# A helical minibinder for the ribosomal processing protease Prp

A tyrosine in a loop marked one end of the mostly helical site on Prp, a ribosomal processing cysteine protease from Acholeplasmataceae. The 86-residue minibinder described here started with its backbone hydrogen-bonded to that residue. All structures and binding effects were computed, and none was measured.

Target sequence: MIKYQVLKKNDSITHVSVNGHALYDRSGKDIVCASVSTAIIVTVNALEALGQNQTIDFVIEEGNFKLDVKNSNDIVNGLLNNLEYTLDELKKQYPKYIKNQKER

Starting binder sequence: SILALVEITKGFIRMLQNLLAEAARKGSKPAQAAFRILIRQAKGNLATIEKVVRDQGPNVNVSERTLKRVERSPEDAAEELRRAMQ

The two are predicted to dock like this:
Amino acid sequence: MIKYQVLKKNDSITHVSVNGHALYDRSGKDIVCASVSTAIIVTVNALEALGQNQTIDFVIEEGNFKLDVKNSNDIVNGLLNNLEYTLDELKKQYPKYIKNQKER
Amino acid sequence: SILALVEITKGFIRMLQNLLAEAARKGSKPAQAAFRILIRQAKGNLATIEKVVRDQGPNVNVSERTLKRVERSPEDAAEELRRAMQ
């Protein structure tokens, strides 16, 4: 199971975490894991390319993603809101394999 | 330049559209659903990038090294998605 959490303050995302493995199929053939990983990677790449290295902190490891927002702005909010929406849509398609850990 | 980032993102959308067509030919409903969702994400990211171009101009500096890294990363992701569709 993949578990994700999005935390917000004043309608701005402050934290995103994604942990675990879908176990939808074997490692290397798991479309659910591959899709979640792709969504994270393209988000982080866009943040880096748009000069957001100092406004966020993140860690990407096998089965573990965490991102914290130090300074919110429209670029960070746009990309992270899009990531949240993407994760929500993937959860709707794979409800047995992806869970939202409730916003706090 | 930021215009190169726009073109890289459009290229990734095309790669995902090709994967969606392949999933349809293979009859993989799960892969089709995943790729439609990822295409929508990439289009949303493109919209954010294009807003930066409008607000800050097309001459926003993005280093050649950064552009090369972000270009290669989507290609690697597309290959992993293709393998996962097998």
């Amino acid at each position: 199971m993949i578990k994700y959490q999005v935390l917000k303050k004043n309608d701005s995302i402050t934290h995103v975490s994604v942990n675990g493995h879908a176990l939808y199929d074997r490692s290397g053939k798991d479309i659910v894991c591959a899709s979640v990983s792709t969504a994270i990677i393209v988000t982080v790449n866009a943040l880096e390319a748009l000069g957001q290295n100092q406004t966020i902190d993140f860690v990407i490891e096998e089965g573990n993603f965490k991102l914290d927002v130090k300074n919110s702005n429209d670029i960070v909010n746009g990309l992270l809101n899009n990531l949240e929406y993407t994760l929500d849509e993937l959860k709707k398609q794979y409800p047995k394999y992806i869970k939202n850990q409730k916003e706090r | 330049s930021i215009l190169a980032l726009v073109e890289i993102t459009k290229g990734f959308i095309r790669m995902l559209q090709n994967l969606l067509a392949e999933a349809a030919r293979k009859g993989s409903k799960p892969a089709q659903a995943a790729f439609r969702i990822l295409i929508r994400q990439a289009k949303g990211n493109l919209a954010t990038i294009e807003k930066v171009v409008r607000d800050q101009g097309p001459n926003v500096n993005v280093s050649e090294r950064t552009l090369k890294r972000v270009e290669r990363s989507p290609e690697d992701a597309a290959e992993e998605l293709r393998r996962a569709m097998q």

The binder's second helix made most of the initial contacts, with I37 and L38 packed against the target and Q41 and N45 supplying hydrogen bonds. Its first and third helices added flanking contacts. Each candidate was made from the working design, the best one so far, and compared with it. Mutations always refer to the binder.

## A31D/V70L

The A31D/V70L change was predicted to be neutral for binding, and the starting sequence remained the working design. Aspartate at 31, like alanine, only grazed target I31 and Y94. In helix 3, the longer leucine kept valine's contact with target N45 and reached A49, but binder A77 and L81 came away from target T38.

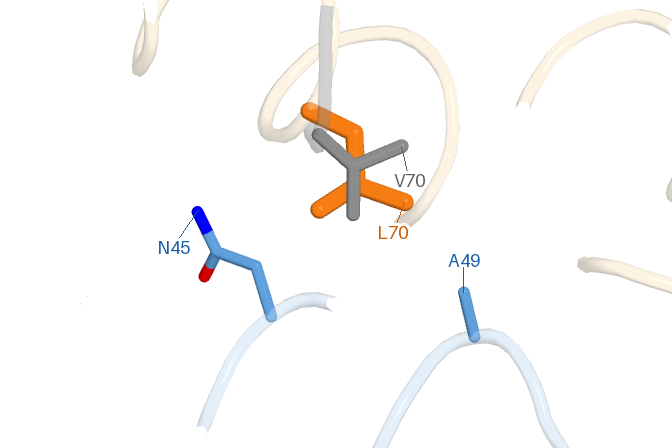
V70L beside target N45 and A49, with the old side chain gray, the new one orange and target residues blue. These views use one predicted model apiece and draw its polar contacts as dashes; only those that persist from model to model count as bonds in the text.

## S73M/A84Y

Variant S73M/A84Y showed no real change in predicted affinity and was set aside. Methionine lay against target I41 and V42, where serine had made little contact. Tyrosine spread beyond alanine's partners, target K29 and I31, to G28, D30 and A34. Binder A77 and L81 again left target T38, which may have offset the extra packing.

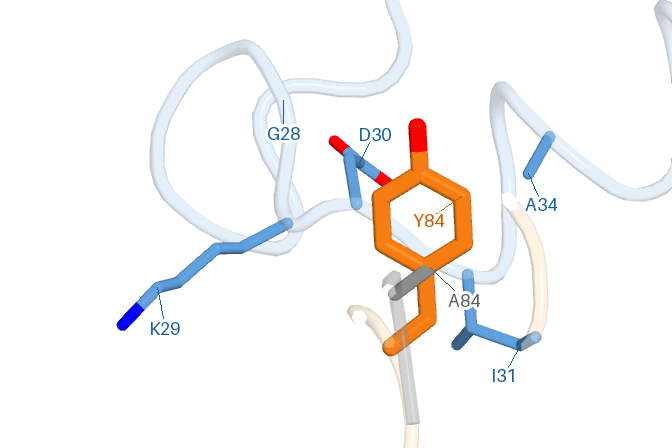
A84Y with target G28, K29, D30, I31 and A34.

## A33P/V62I

The A33P/V62I variant's predicted grip was tighter than before, and it became the working design. Proline in helix 2 rested on target Q93 as alanine had. Nearby, binder A31 met target I31, and binder A34 gained packing and a backbone hydrogen bond with target Y94. At loop position 62, valine had scarcely reached target A49, whereas isoleucine, one carbon larger, packed against it. This candidate alone could not show which mutation mattered.

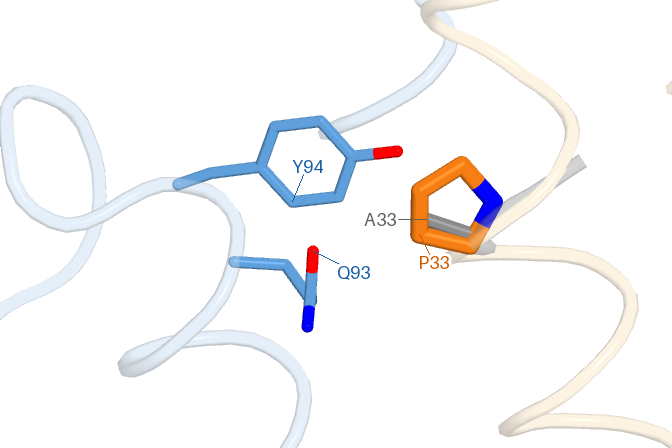
A33P near target Q93 and Y94.

## A77G/R83Q

With A77G/R83Q, predicted affinity worsened, and the pair was dropped. Both helix 3 positions stayed at the fringe of the interface, 77 near target T38 and 83 near target G28 and K29. Binder F12 lost its contact with T38, while small contacts formed elsewhere. Glycine can destabilize a helix, but the contacts gave no clear explanation.

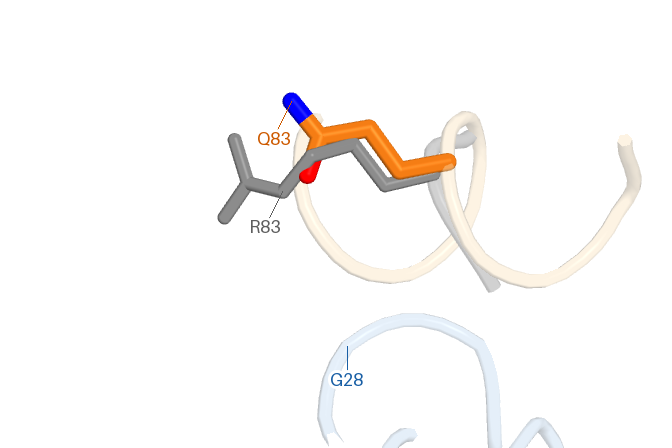
R83Q near target G28.

## I49A/A77Y

The I49A/A77Y change hurt predicted binding and was not kept. Position 49 in helix 2 only brushed target L50, before and after. Tyrosine at 77 made new contacts with target T38 and I41, while binder T66 lost target A49. Shortening I49 may have weakened the binder's own packing, or the ring may have been too bulky.

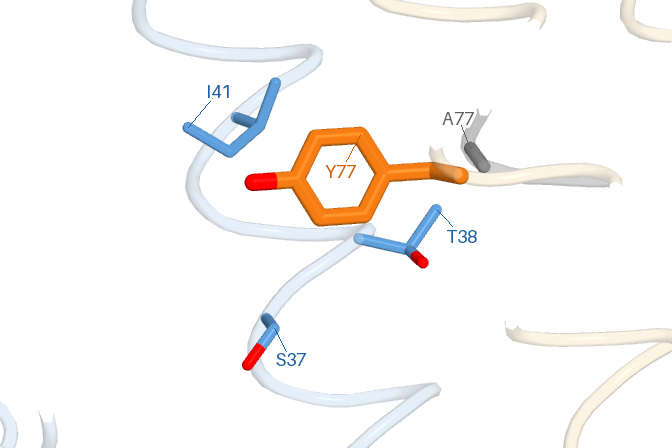
A77Y with target S37, T38 and I41.

## P30D

Variant P30D left computed affinity essentially unchanged, so proline stayed. The backbone hydrogen bond from this helix 2 position to target Y94 survived, and aspartate added packing and a hydrogen bond with target Y24. A polar contact at the rim competes with water, which may explain the lack of benefit.

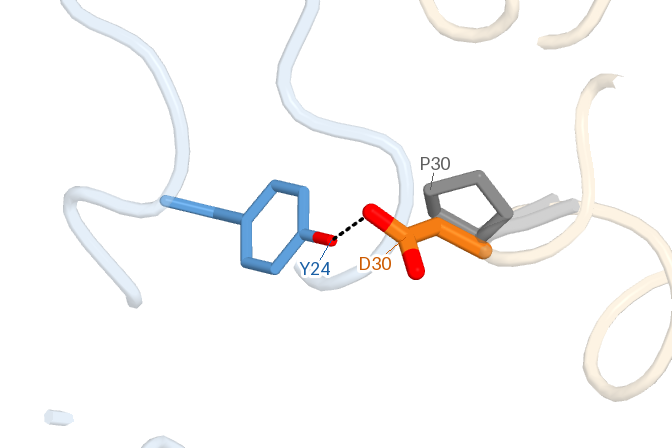
P30D beside target Y24.

## P33A

The P33A variant's modelled grip was no tighter or looser than before, and P33 was retained. Alanine still touched target Q93, but the contacts of binder A31 with target I31 and of binder A34 with target Y94 disappeared. Because this reversion left V62I as the only difference from the start, it pointed to I62 as the likelier source of the earlier gain.

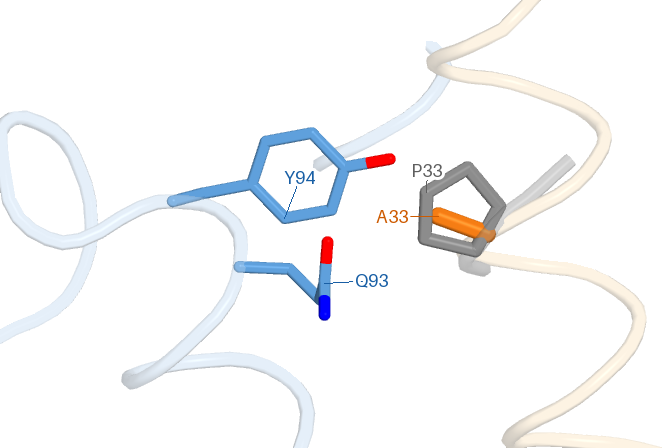
P33A near target Q93 and Y94.

## V70M

With V70M, predicted affinity was maintained, and the working design kept valine. Methionine covered target N45 and extended to A49, as leucine had. Additional reach from this position seemed to be worth little.

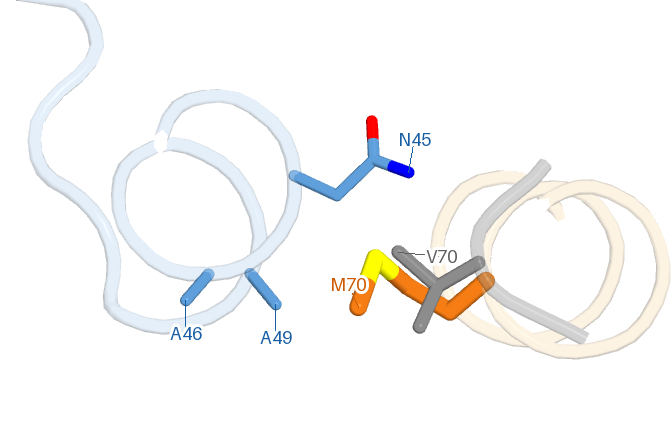
V70M with target N45, A46 and A49.

## P33Y

The P33Y change was neutral for predicted binding and was not adopted. Even a large aromatic ring found only the same partner, target Q93. Binder A31 and A34 lost the same contacts as in the alanine reversion, further suggesting that those were dispensable.

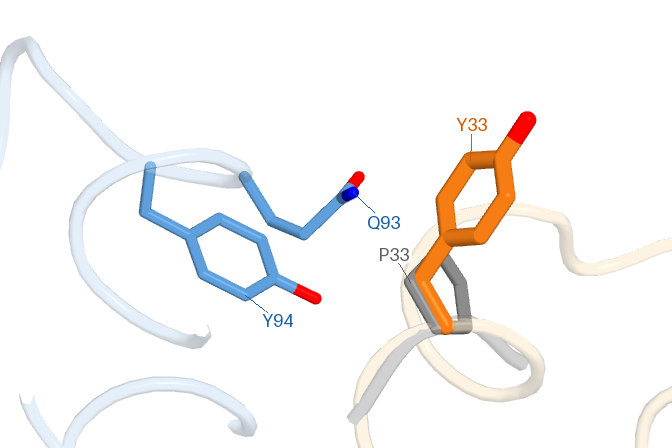
P33Y near target Q93 and Y94.

## I49H/A84I

Variant I49H/A84I brought a loss in predicted affinity and was discarded. Histidine packed against target A46, whereas isoleucine had sat just off target L50. At 84, isoleucine added target G28 and D30 to alanine's contacts, and binder F12 slipped off target T38. Tyrosine at 84 had been tolerated and both pairs replacing I49 had fared worse, so suspicion fell on position 49, though it was never changed alone.

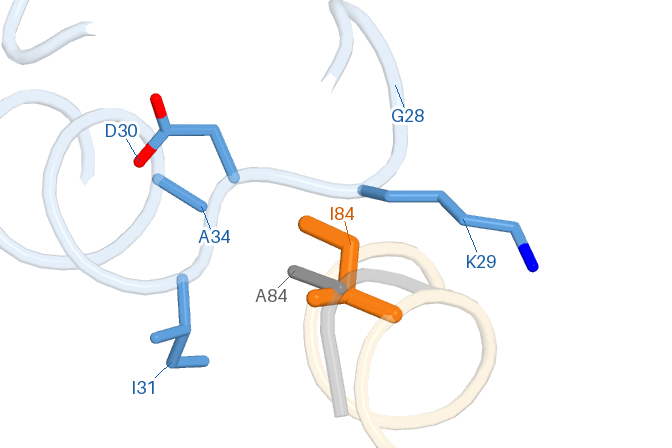
A84I with target G28, K29, D30, I31 and A34.

## P30N/Q41M

The P30N/Q41M variant's predicted grip was about as tight as before, and neither mutation was carried forward. Asparagine preserved the backbone bond to target Y94. In the middle of helix 2, methionine gave up glutamine's hydrogen bonds to target T43 and the A39 backbone, kept its packing on A39 and T86, and added V42. Nonpolar contact may have compensated for the lost bonds.

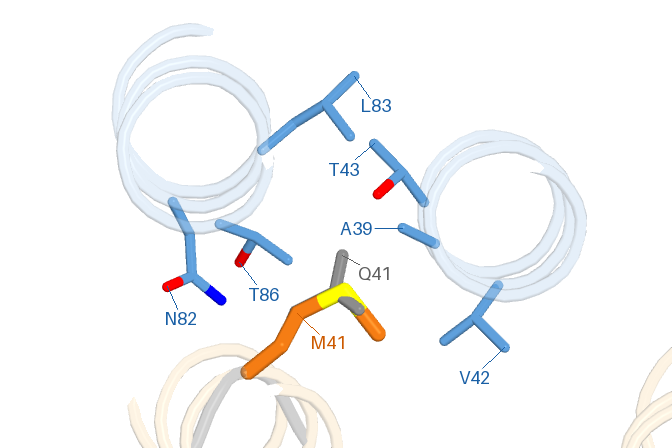
Q41M among target A39, V42, T43, N82, L83 and T86.

## L81I

With L81I, computed affinity held steady, so leucine stayed in helix 3. The branched isoleucine touched target S35 as well as A34. Elsewhere, binder K51 formed a salt bridge with target D74 and binder P74 met target I41 and V42, while binder F12, A31 and A34 lost contacts. The gains and losses apparently balanced.

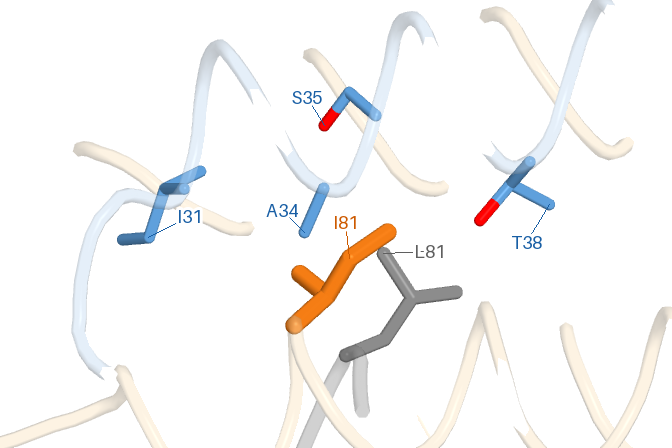
L81I with target I31, A34, S35 and T38.

## P33G/T48I

The P33G/T48I change was predicted to be neutral, and the working design stood. Glycine largely let go of target Q93, and binder I37 lost that contact too. Further along helix 2, isoleucine lay against target G78 as well as threonine's partner, L79. That suited a nonpolar patch, but the pair gave no net benefit.

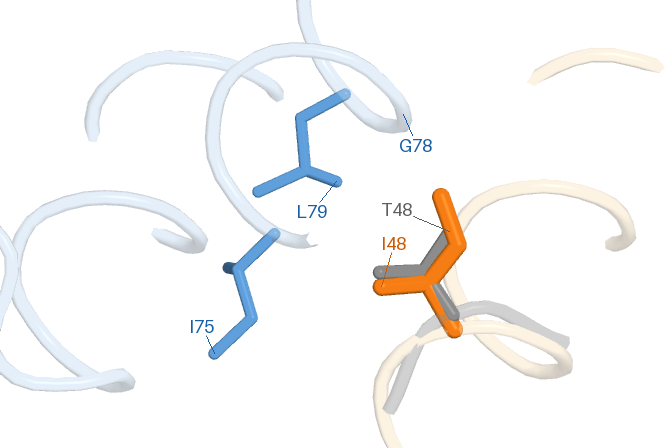
T48I with target I75, G78 and L79.

## N45Y

Variant N45Y lost predicted affinity and was rejected. The binder's asparagine in helix 2 had packed on target L79 and hydrogen-bonded to N82. Tyrosine traded that bond for bonds to target T43 and the L79 backbone, and packed more widely, reaching V42. However, binder I2 left target L50, binder I62 left target A49, and binder A34 lost its bond to Y94. The ring probably fitted only by displacing other parts of the interface.

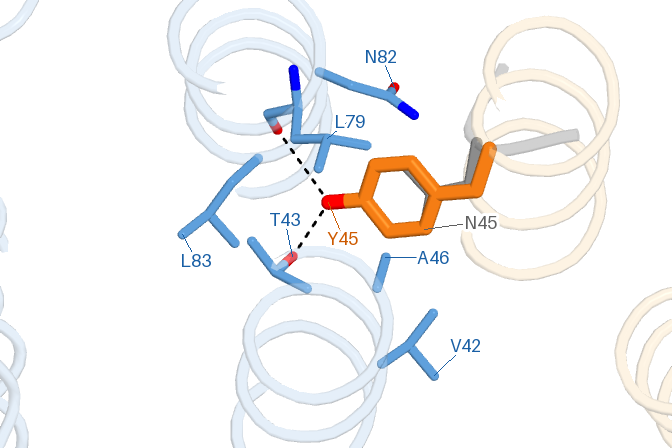
N45Y among target V42, T43, A46, L79, N82 and L83.

## P74E

The P74E variant's predicted grip was tighter than before, and it became the working design. Proline had made no consistent contact with the target. Glutamate laid its carbon chain on target V42 and hydrogen-bonded to target N45, matching a spot where nonpolar and polar surfaces adjoin. Binder L81 also regained target T38. Removing a proline from helix 3 may have helped in its own right.

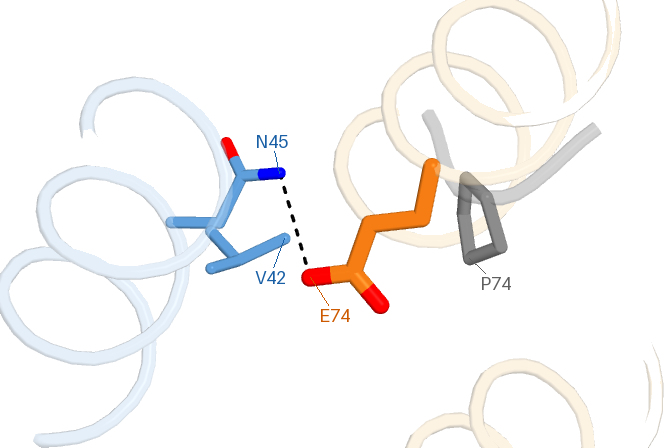
P74E beside target V42 and N45.

## Q41M

With Q41M alone, predicted affinity was maintained, and glutamine was kept. Methionine again lost the side-chain hydrogen bonds to target A39 and T43, while retaining the packing on A39 and T86 and the backbone bond to N82. This time it gained nothing at V42, so filling the space appeared to matter more than glutamine's polar tip.

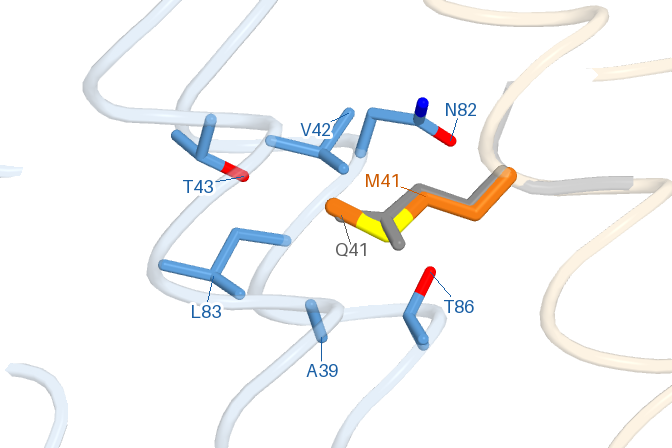
Q41M with target A39, V42, T43, N82, L83 and T86.

## L38F/L81I

The L38F/L81I change hurt predicted binding and was dropped. Phenylalanine in helix 2 kept leucine's contacts with target S35, T38 and A39 and reached L90. Isoleucine at 81 added target I31 and S35, but binder F12, A31 and A34 lost contacts. L81I alone had been neutral before E74 was introduced, which made crowding by the ring the likelier cause.

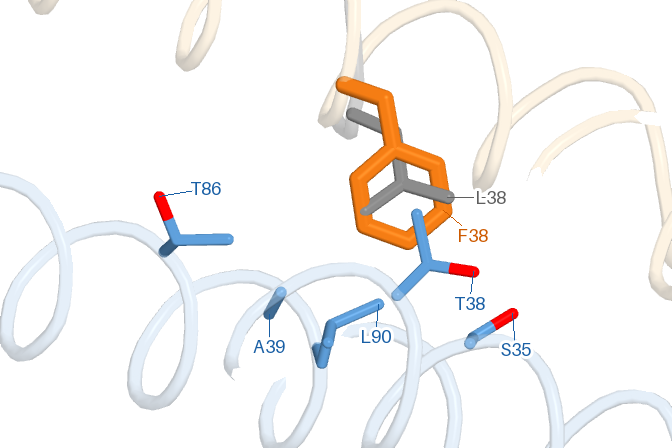
L38F among target S35, T38, A39, T86 and L90.

## The resulting design

The best design carried A33P/V62I/P74E. Its predicted binding was far better than that of the start, and its interface was modelled with confidence.

Final binder sequence: SILALVEITKGFIRMLQNLLAEAARKGSKPAQPAFRILIRQAKGNLATIEKVVRDQGPNVNISERTLKRVERSEEDAAEELRRAMQ

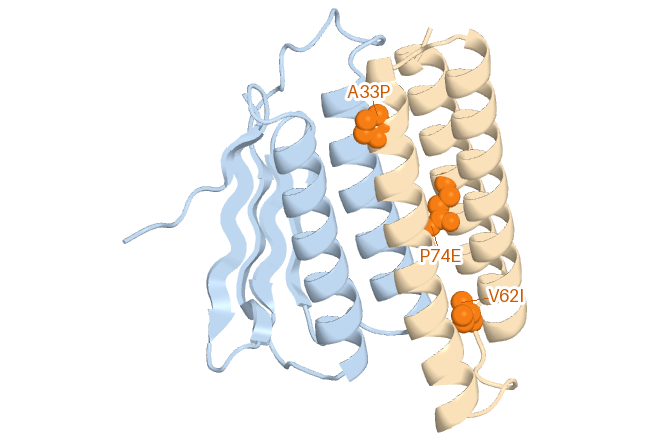
The final complex, with the target pale blue, the binder pale orange and side chains that differ from the start shown as orange spheres.

## What the predictions favored

Helix 2 carried the center of the interface. Binder I37 lay against target T86, E89, L90 and Q93, and L38 against target S35, T38 and A39. The predictions favored a compact amide at binder 45, bonded to target N82, and probably leucine over an aromatic at 38. Position 41 accepted either glutamine or the similarly sized methionine. Binder I2, L5 and F12, never varied, covered target L50, A49 and V42, and R69 formed a salt bridge with target E48.

The predicted gains came from the flanks: most likely a hydrophobic side chain at 62 long enough to reach target A49, and a glutamate at 74 that could both pack on target V42 and bond to target N45. Binder positions 30, 33 and 70 tolerated several side chains without benefit.

The predictions argued against tyrosine at binder 45 and, less certainly because those mutations came in pairs, against phenylalanine at 38, replacing I49, or putting glycine or tyrosine at 77. Larger side chains often touched more of the target without improving predicted binding, so added bulk was worth judging by what the rest of the interface lost.